The target is a DUF7669 domain-containing protein from Actinomycetes.

Target sequence: MTARDDILAAANRLANRSSDRTFTLAEVITDVRRSGRRYAESTIRTHVTSRMCANAPNHHAVTYDDLYSLGDGRYRLNRES

Starting minibinder sequence: MSHEELVERKIRLNIINARRFAEVNGEDPLTPEAVASYRATVEEEAKEVSDDELRSGIAVTHRKAKGIGVPPEELAQ

This is the structural model for those sequences.
């Protein structure tokens, strides 16, 4: 299991609980921690805001397009990968 | 394609994407120091990254840059 896998699972749970299928970084952090994972908050933050975000700039070696930023601190699943 | 060639391609695409993002958002252009930092970050991270992950990341970054207006001709590697 990777941080990406755990964050994506959290994003799916949050989307399914939300009427507009959106979520925030804070909600992802909380959900990942409730599942017992011990990632640093900064690791989760960089994954959600950059490494996994389809419409964010990228300066890392590893890049995914799992999430999409809505521009107001909210995200959705991208589904285009 | 060798690991080193994949790393170089990822660095180049990261920089192209970051420059375009700065342009469209009205931010300062990347300094030479920032470009050097982007290179160093990818080189260090790639020591623990597989070629398949690099190829996947290259494809994603190509798609991101295209989505913010970089012409496909400039993205060809």
């Amino acid at each position: 299991m990777t941080a990406r896998d755990d964050i994506l699972a959290a994003a799916n749970r949050l989307a399914n609980r939300s009427s507009d299928r959106t979520f925030t970084l804070a909600e992802v952090i909380t959900d990942v921690r409730r599942s017992g994972r011990r990632y640093a908050e900064s690791t989760i933050r960089t994954h959600v805001t950059s490494r996994m975000c389809a419409n964010a700039p990228n300066h890392h070696a590893v890049t995914y397009d799992d999430l999409y930023s809505l521009g107001d601190g909210r995200y959705r699943l991208n589904r285009e990968s | 394609m060798s690991h080193e060639e994949l790393v170089e391609r990822k660095i180049r695409l990261n920089i192209i994407n970051a420059r375009r993002f700065a342009e469209v958002n009205g931010e300062d252009p990347l300094t030479p120091e920032a470009v050097a930092s982007y290179r160093a970050t990818v080189e260090e991270e790639a020591k623990e990254v597989s070629d398949d992950e690099l190829r996947s990341g290259i494809a994603v970054t190509h798609r991101k840059a295209k989505g913010i207006g970089v012409p496909p001709e400039e993205l060809a590697q």

All structures and binding outcomes here are computed estimates, and none has been measured.

What verdict would you give Y38N with G57L for binding the target? Unfavourable; predicted binding goes down. The binder loses an aromatic ring in helix 2 and gains a bulky side chain in helix 3. Neither the start nor this variant docks reliably in the prediction, so contacts cannot explain the drop.

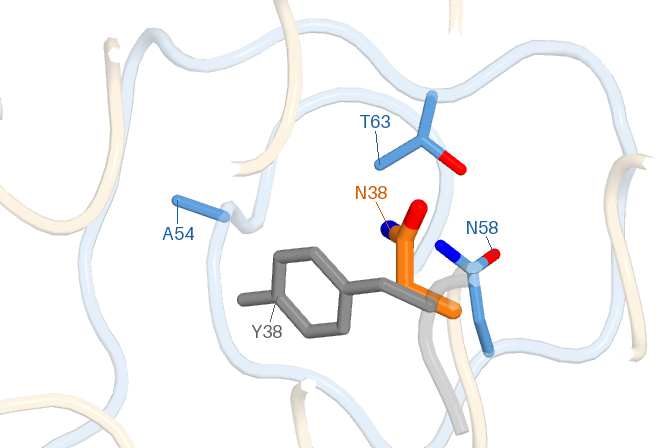
Y38N near target Ala54, Asn58 and Thr63, with the old side chain gray, the new one orange and target residues blue. Each close-up shows one of several predicted models, with close polar atoms joined by dashes; the text counts only contacts that most of the models share.

How would you characterise the impact of V60W on the bound state? The modelled bound state is destabilised. A large indole replaces a small branched side chain in the binder's helix 3, and the placement on the target stays too uncertain to show why this hurts.

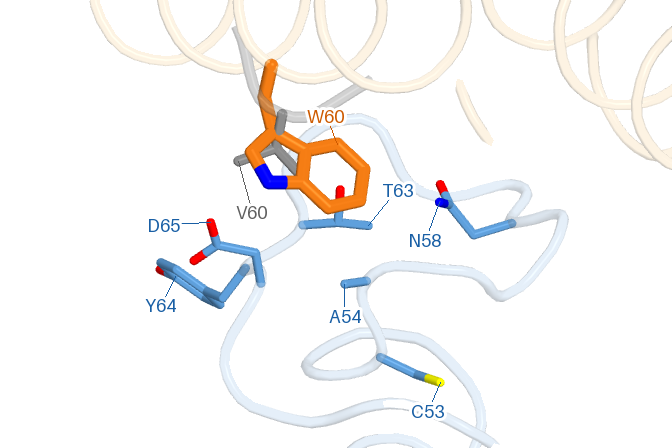
V60W with target Cys53, Ala54, Asn58, Thr63, Tyr64 and Asp65.

Do V42A and E45M together strengthen, weaken or preserve binding? They weaken it, by the computed estimate. The binder's helix 2 gives up a branched side chain and a negative charge. There is still no dependable interface to read, and neither change can be blamed alone.

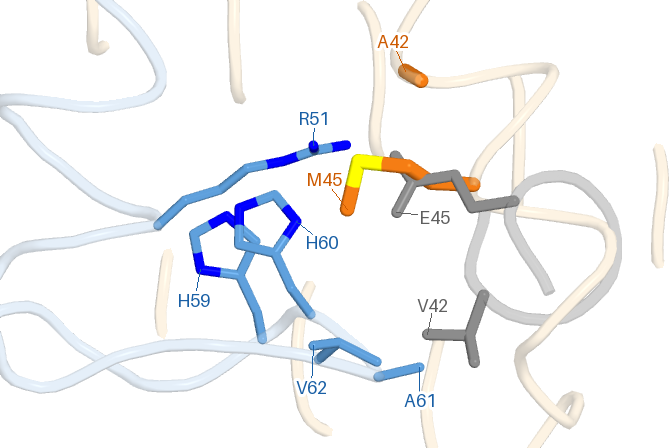
V42A and E45M with target Arg51, His59, His60, Ala61 and Val62.

What is your verdict on V60I? Favourable; predicted binding goes up. With valine the binder had no settled position, whereas its Ile60 rests against target Thr63, Tyr64 and Asp65. The extra carbon plausibly fills space along this loop without the bulk of tryptophan. This variant becomes the best design so far.

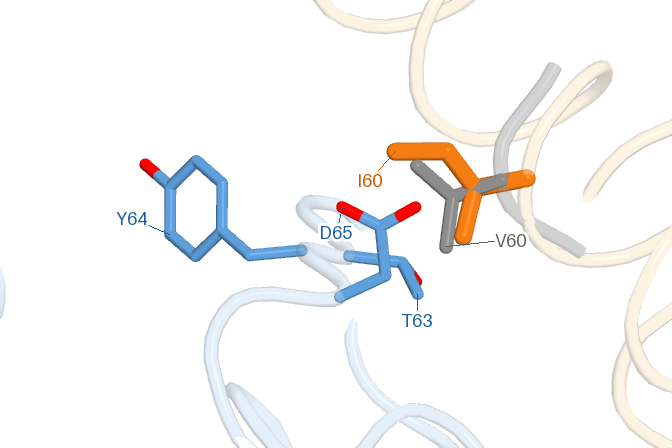
V60I with target Thr63, Tyr64 and Asp65.

How does V42Y affect the bound state? Its predicted stability is about the same. In helix 2, the binder's Val42 lies against target His60 and Ala61, while tyrosine keeps only His60 and the binder docks differently. The ring seems to be accommodated by rearrangement, and valine stays.

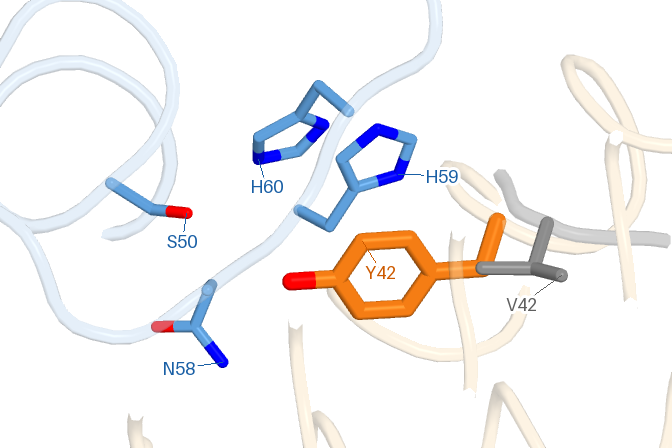
V42Y with target Ser50, Asn58, His59 and His60.

Would you expect L54E to strengthen, weaken or preserve binding? It weakens it greatly, by this prediction. The binder's Leu54, in helix 3, only grazes target Ala61, yet glutamate leaves no reliable complex. So faint a contact hardly explains the loss. The leucine may help hold the binder's helices together, a job poorly suited to a charge.

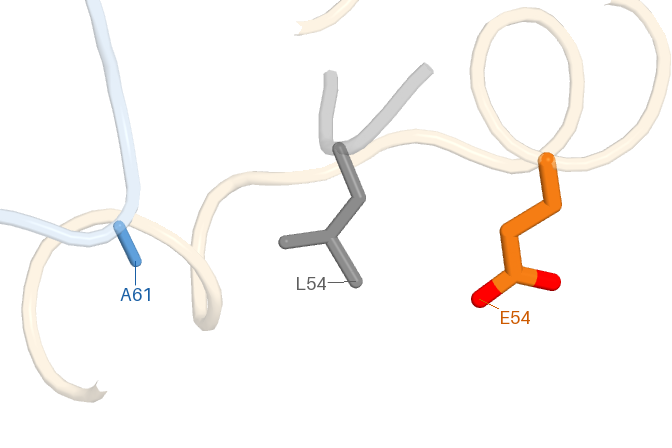
L54E with target Ala61.

How would you judge N17E for binding? Highly favourable; predicted binding rises sharply. In helix 1, the binder's Asn17 only brushes target Ala56, Pro57 and Asn58. The longer Glu17 lies against Pro57 and hydrogen-bonds to the Asn58 backbone, so reach and a good acceptor probably both help. The change is kept, although binder Phe21 loses contact with target Ala56, and binder Thr41 with target His60.

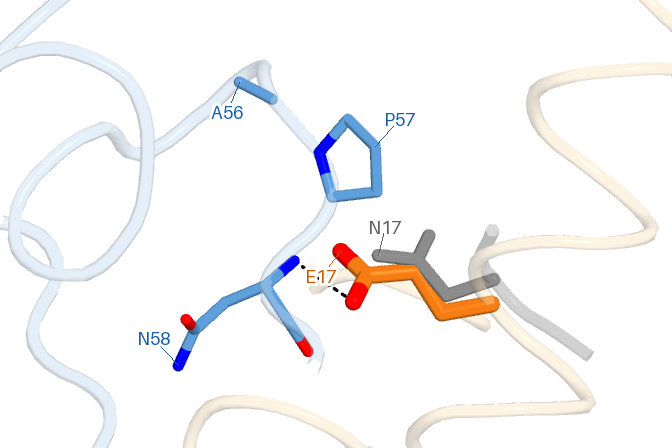
N17E with target Ala56, Pro57 and Asn58.

What does E45R do to the bound state? It is strongly destabilised in the model. From helix 2, the binder's Glu45 forms a salt bridge with target Arg51, rests against His60, and hydrogen-bonds to His60 and the Ala61 backbone. With arginine, no clear docking remains. Reversing the charge probably turns attraction to Arg51 into repulsion and removes a hydrogen-bond acceptor.

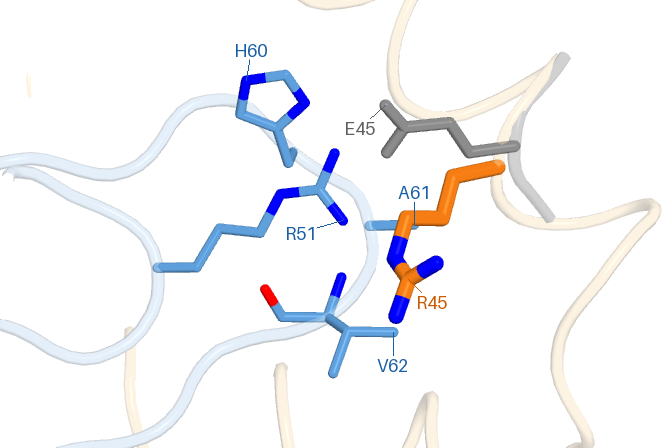
E45R with target Arg51, His60, Ala61 and Val62.

What is your best estimate for E53M with I68V: stronger, weaker or preserved binding? Preserved, by the computed estimate. Both sit in the binder's helix 3. Glu53 skims target Val62 and Tyr64, whereas Met53 settles against Tyr64, and position 68 makes no lasting contact either way. Binder Glu17 also loses its bond to the target's Asn58 backbone, so a gain and a loss may cancel. Neither change is carried forward from this variant.

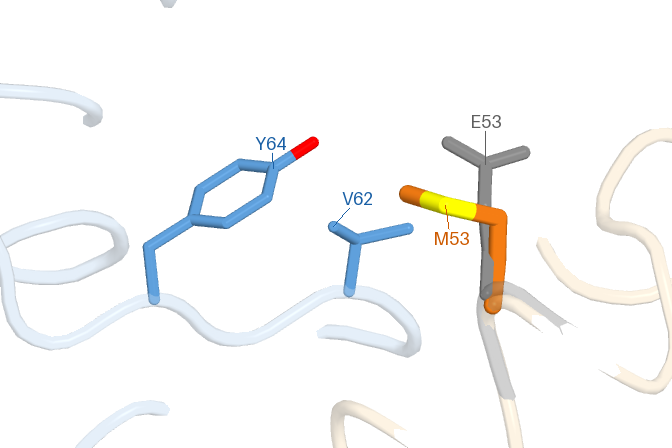
E53M with target Val62 and Tyr64.

What verdict would you give F21M? Very unfavourable; predicted binding falls steeply. The binder's Phe21, in helix 1, lies against target Pro57, and methionine touches both Pro57 and Ala56. However, binder Glu17 loses its hold on target Pro57 and Asn58, and binder Asn14 its bond to the target's His59 backbone. Aromatic rings stack well on proline, and this one may keep the neighbouring polar residues aligned.

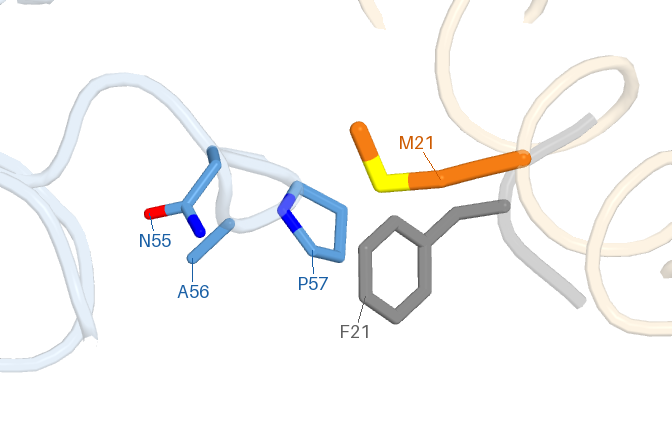
F21M with target Asn55, Ala56 and Pro57.

How would you characterise the impact of K64R on the bound state? The predicted complex is greatly destabilised. From helix 3, the binder's Lys64 hydrogen-bonds to the backbone of target Cys53 and Ala56 and lies along Ala54. Arginine keeps the charge, but the docking becomes uncertain. Its broad, flat guanidinium probably fits poorly among carbonyls that suit lysine's compact tip.

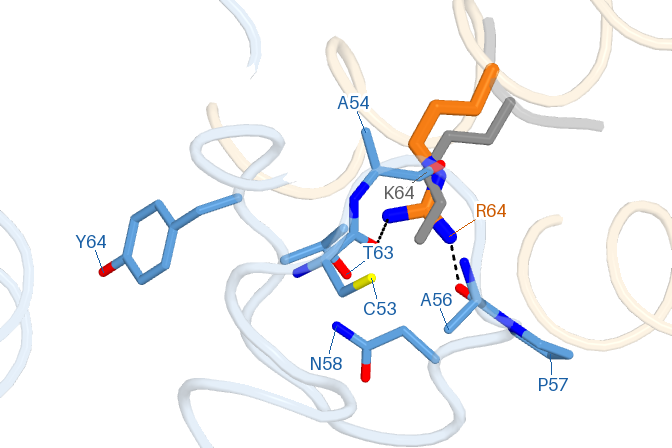
K64R with target Cys53, Ala54, Ala56, Pro57, Asn58, Thr63 and Tyr64.

Does N14L strengthen, weaken or preserve binding? It weakens it greatly, by this prediction. The binder's Asn14, in helix 1, sits against target His59 and hydrogen-bonds to the backbone of His59 and His60. Leucine is similar in size but cannot form those bonds, which likely explains why the variant finds no settled position.

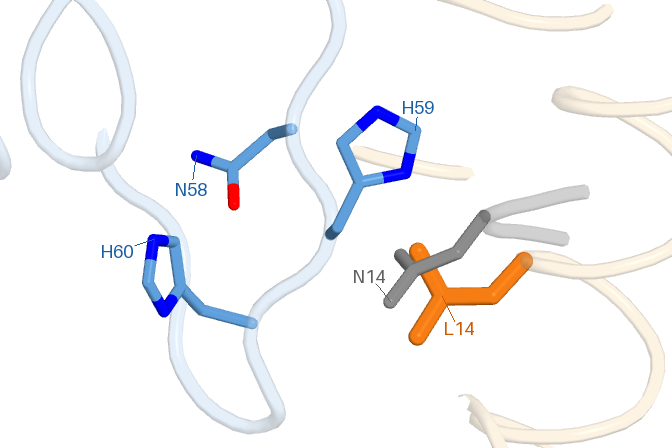
N14L with target Asn58, His59 and His60.

What is your verdict on I60F? Very unfavourable; predicted binding drops sharply. The fit of binder Ile60 against target Thr63, Tyr64 and Asp65 gives way to an uncertain complex. Since valine and tryptophan also fail to dock clearly, the site appears to select for size and shape as well as hydrophobicity.

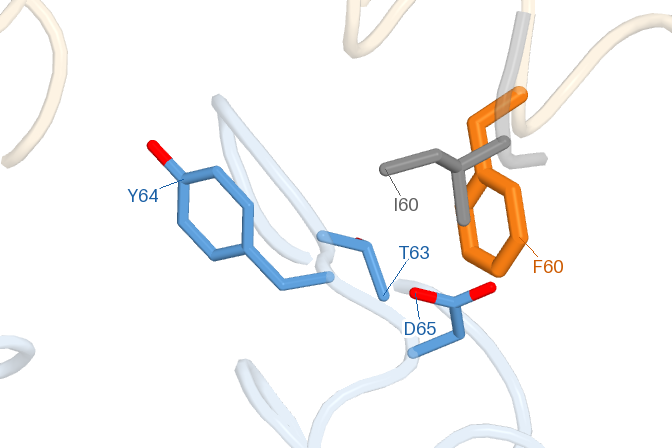
I60F with target Thr63, Tyr64 and Asp65.

How do S56R, G57S and V70A together affect the bound state? The modelled bound state is stabilised. In the binder's helix 3, Gly57 hardly reaches target Thr63, whereas Ser57 meets Val62 and Thr63 and hydrogen-bonds to the Thr63 backbone. Binder Glu53 now lies against Val62 too. Binder positions 56, in the same helix, and 70, in a loop, make no persistent contact before or after. Serine is the likeliest contributor, though it is not tested alone, and all three changes are kept.

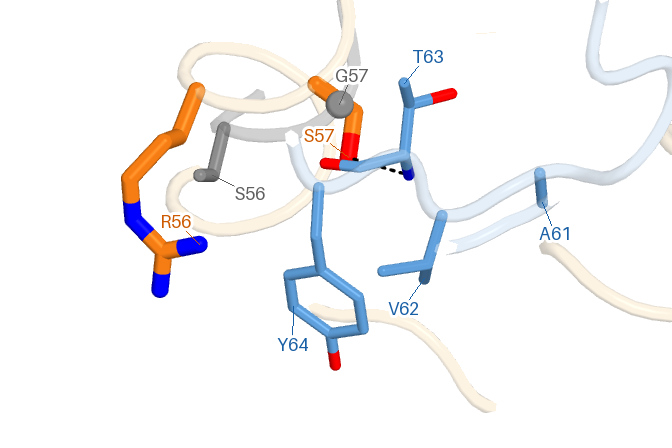
G57S and S56R with target Ala61, Val62, Thr63 and Tyr64.

Would A34K with E53M strengthen, weaken or preserve binding? They strengthen it, by the computed estimate. Binder position 34, in helix 2, has no stable contact as either residue. Met53 rests against target Val62 as glutamate did, perhaps a better match for that nonpolar side chain, and binder Lys10 gains a hydrogen bond to the target's Ala61 backbone. E53M was neutral in its earlier pairing, so the credit is uncertain. Both changes join the best design so far.

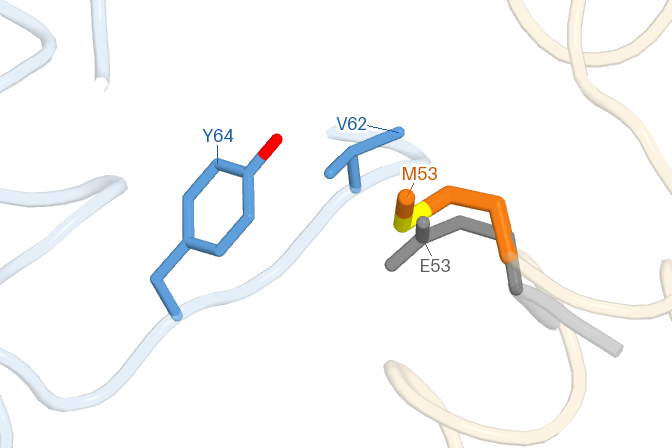
E53M with target Val62 and Tyr64.

How would you judge N14H with E17M? Very unfavourable; predicted binding falls a long way. In the binder's helix 1, Asn14 bonds to the backbone of target His59 and His60, and Glu17 to that of Asn58, but the variant has no dependable placement. Histidine may be too bulky and methionine lacks a carboxylate, though their effects cannot be separated.

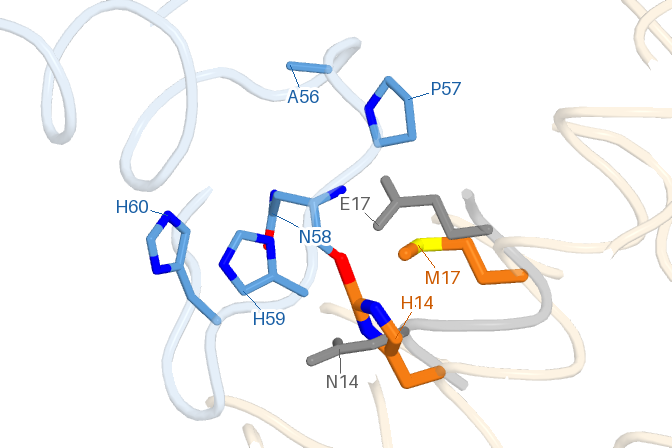
N14H and E17M with target Ala56, Pro57, Asn58, His59 and His60.

What do F21K, Y38R and I60V do to the bound state? It is severely destabilised in the model, with no clear docking left. Each binder helix has a contact disturbed: Phe21 with target Pro57, Tyr38 with His59, and Ile60 with Thr63, Tyr64 and Asp65. Trading rings for flexible cations and shortening the isoleucine could each hurt, and their shares are unknown.

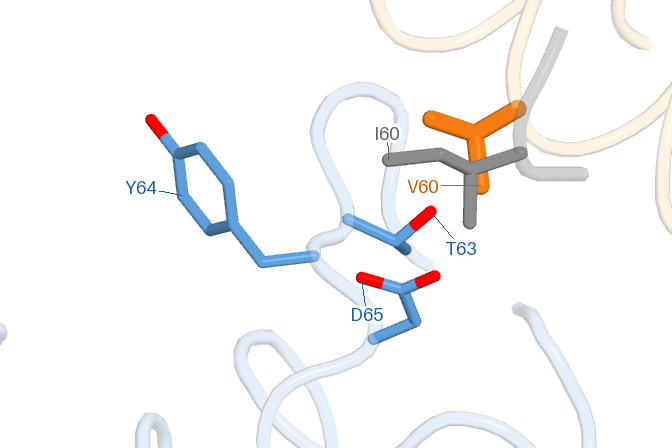
I60V with target Thr63, Tyr64 and Asp65.

What is your best estimate of whether V49I strengthens, weakens or preserves binding? It preserves it, by this prediction. In the binder's loop between helices 2 and 3, either side chain lies against target Val62. Binder Lys10 gains some contact with target Ala61, but the extra carbon seems to add little, and valine stays.

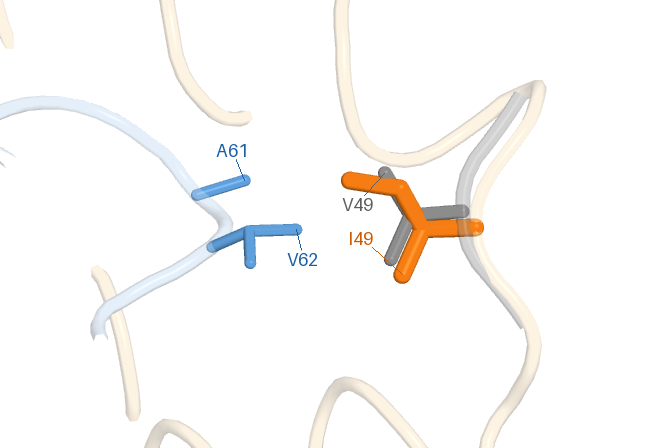
V49I with target Ala61 and Val62.

The best design overall carries N17E, A34K, E53M, S56R, G57S, V60I and V70A. It is predicted to bind far better than the start, with a confidently modelled interface.

Its sequence: MSHEELVERKIRLNIIEARRFAEVNGEDPLTPEKVASYRATVEEEAKEVSDDMLRRSIAITHRKAKGIGAPPEELAQ

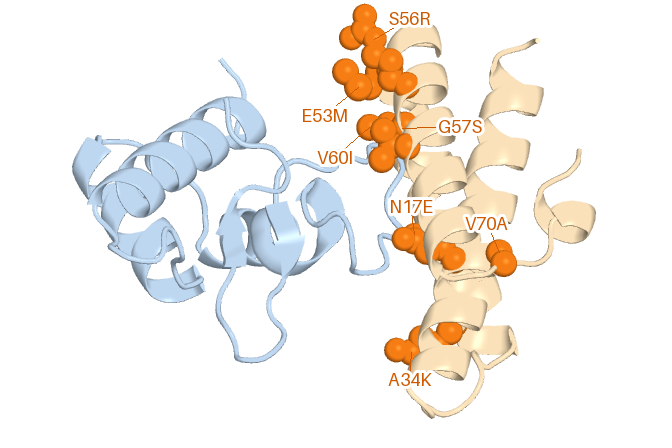
The whole final complex, with the target pale blue, the binder pale orange and side chains that differ from the start as orange spheres.

The predictions favour a binder that holds the target's loop from Cys53 to Asp65, largely through hydrogen bonds to its backbone. On the binder, that means a small amide at Asn14 for His59 and His60, a longer acceptor at Glu17 for Asn58, and the compact amine of Lys64 for Cys53 and Ala56. Binder Ser57 bonds to the Thr63 backbone, and Lys10 to that of His60 and Ala61. Binder Glu45 supplies the negative charge for target Arg51. Binder Arg63 pairs with target Asp65 and binder Thr61 bonds to target Thr63, although these two, like Lys10, are never varied.

For close packing, the predictions favour an aromatic Phe21 against target Pro57 and a mid-sized, branched Ile60 against Thr63, Tyr64 and Asp65. Binder Tyr38, Thr41 and Val42 cover the target's His59 to Ala61, while Val49 and Met53 flank its Val62, with some latitude at binder positions 42, 49 and 53. The changes to avoid are a positive charge at 45, leucine at 14, loss of the ring at 21, an aromatic or smaller residue at 60, arginine at 64, and glutamate in place of Leu54.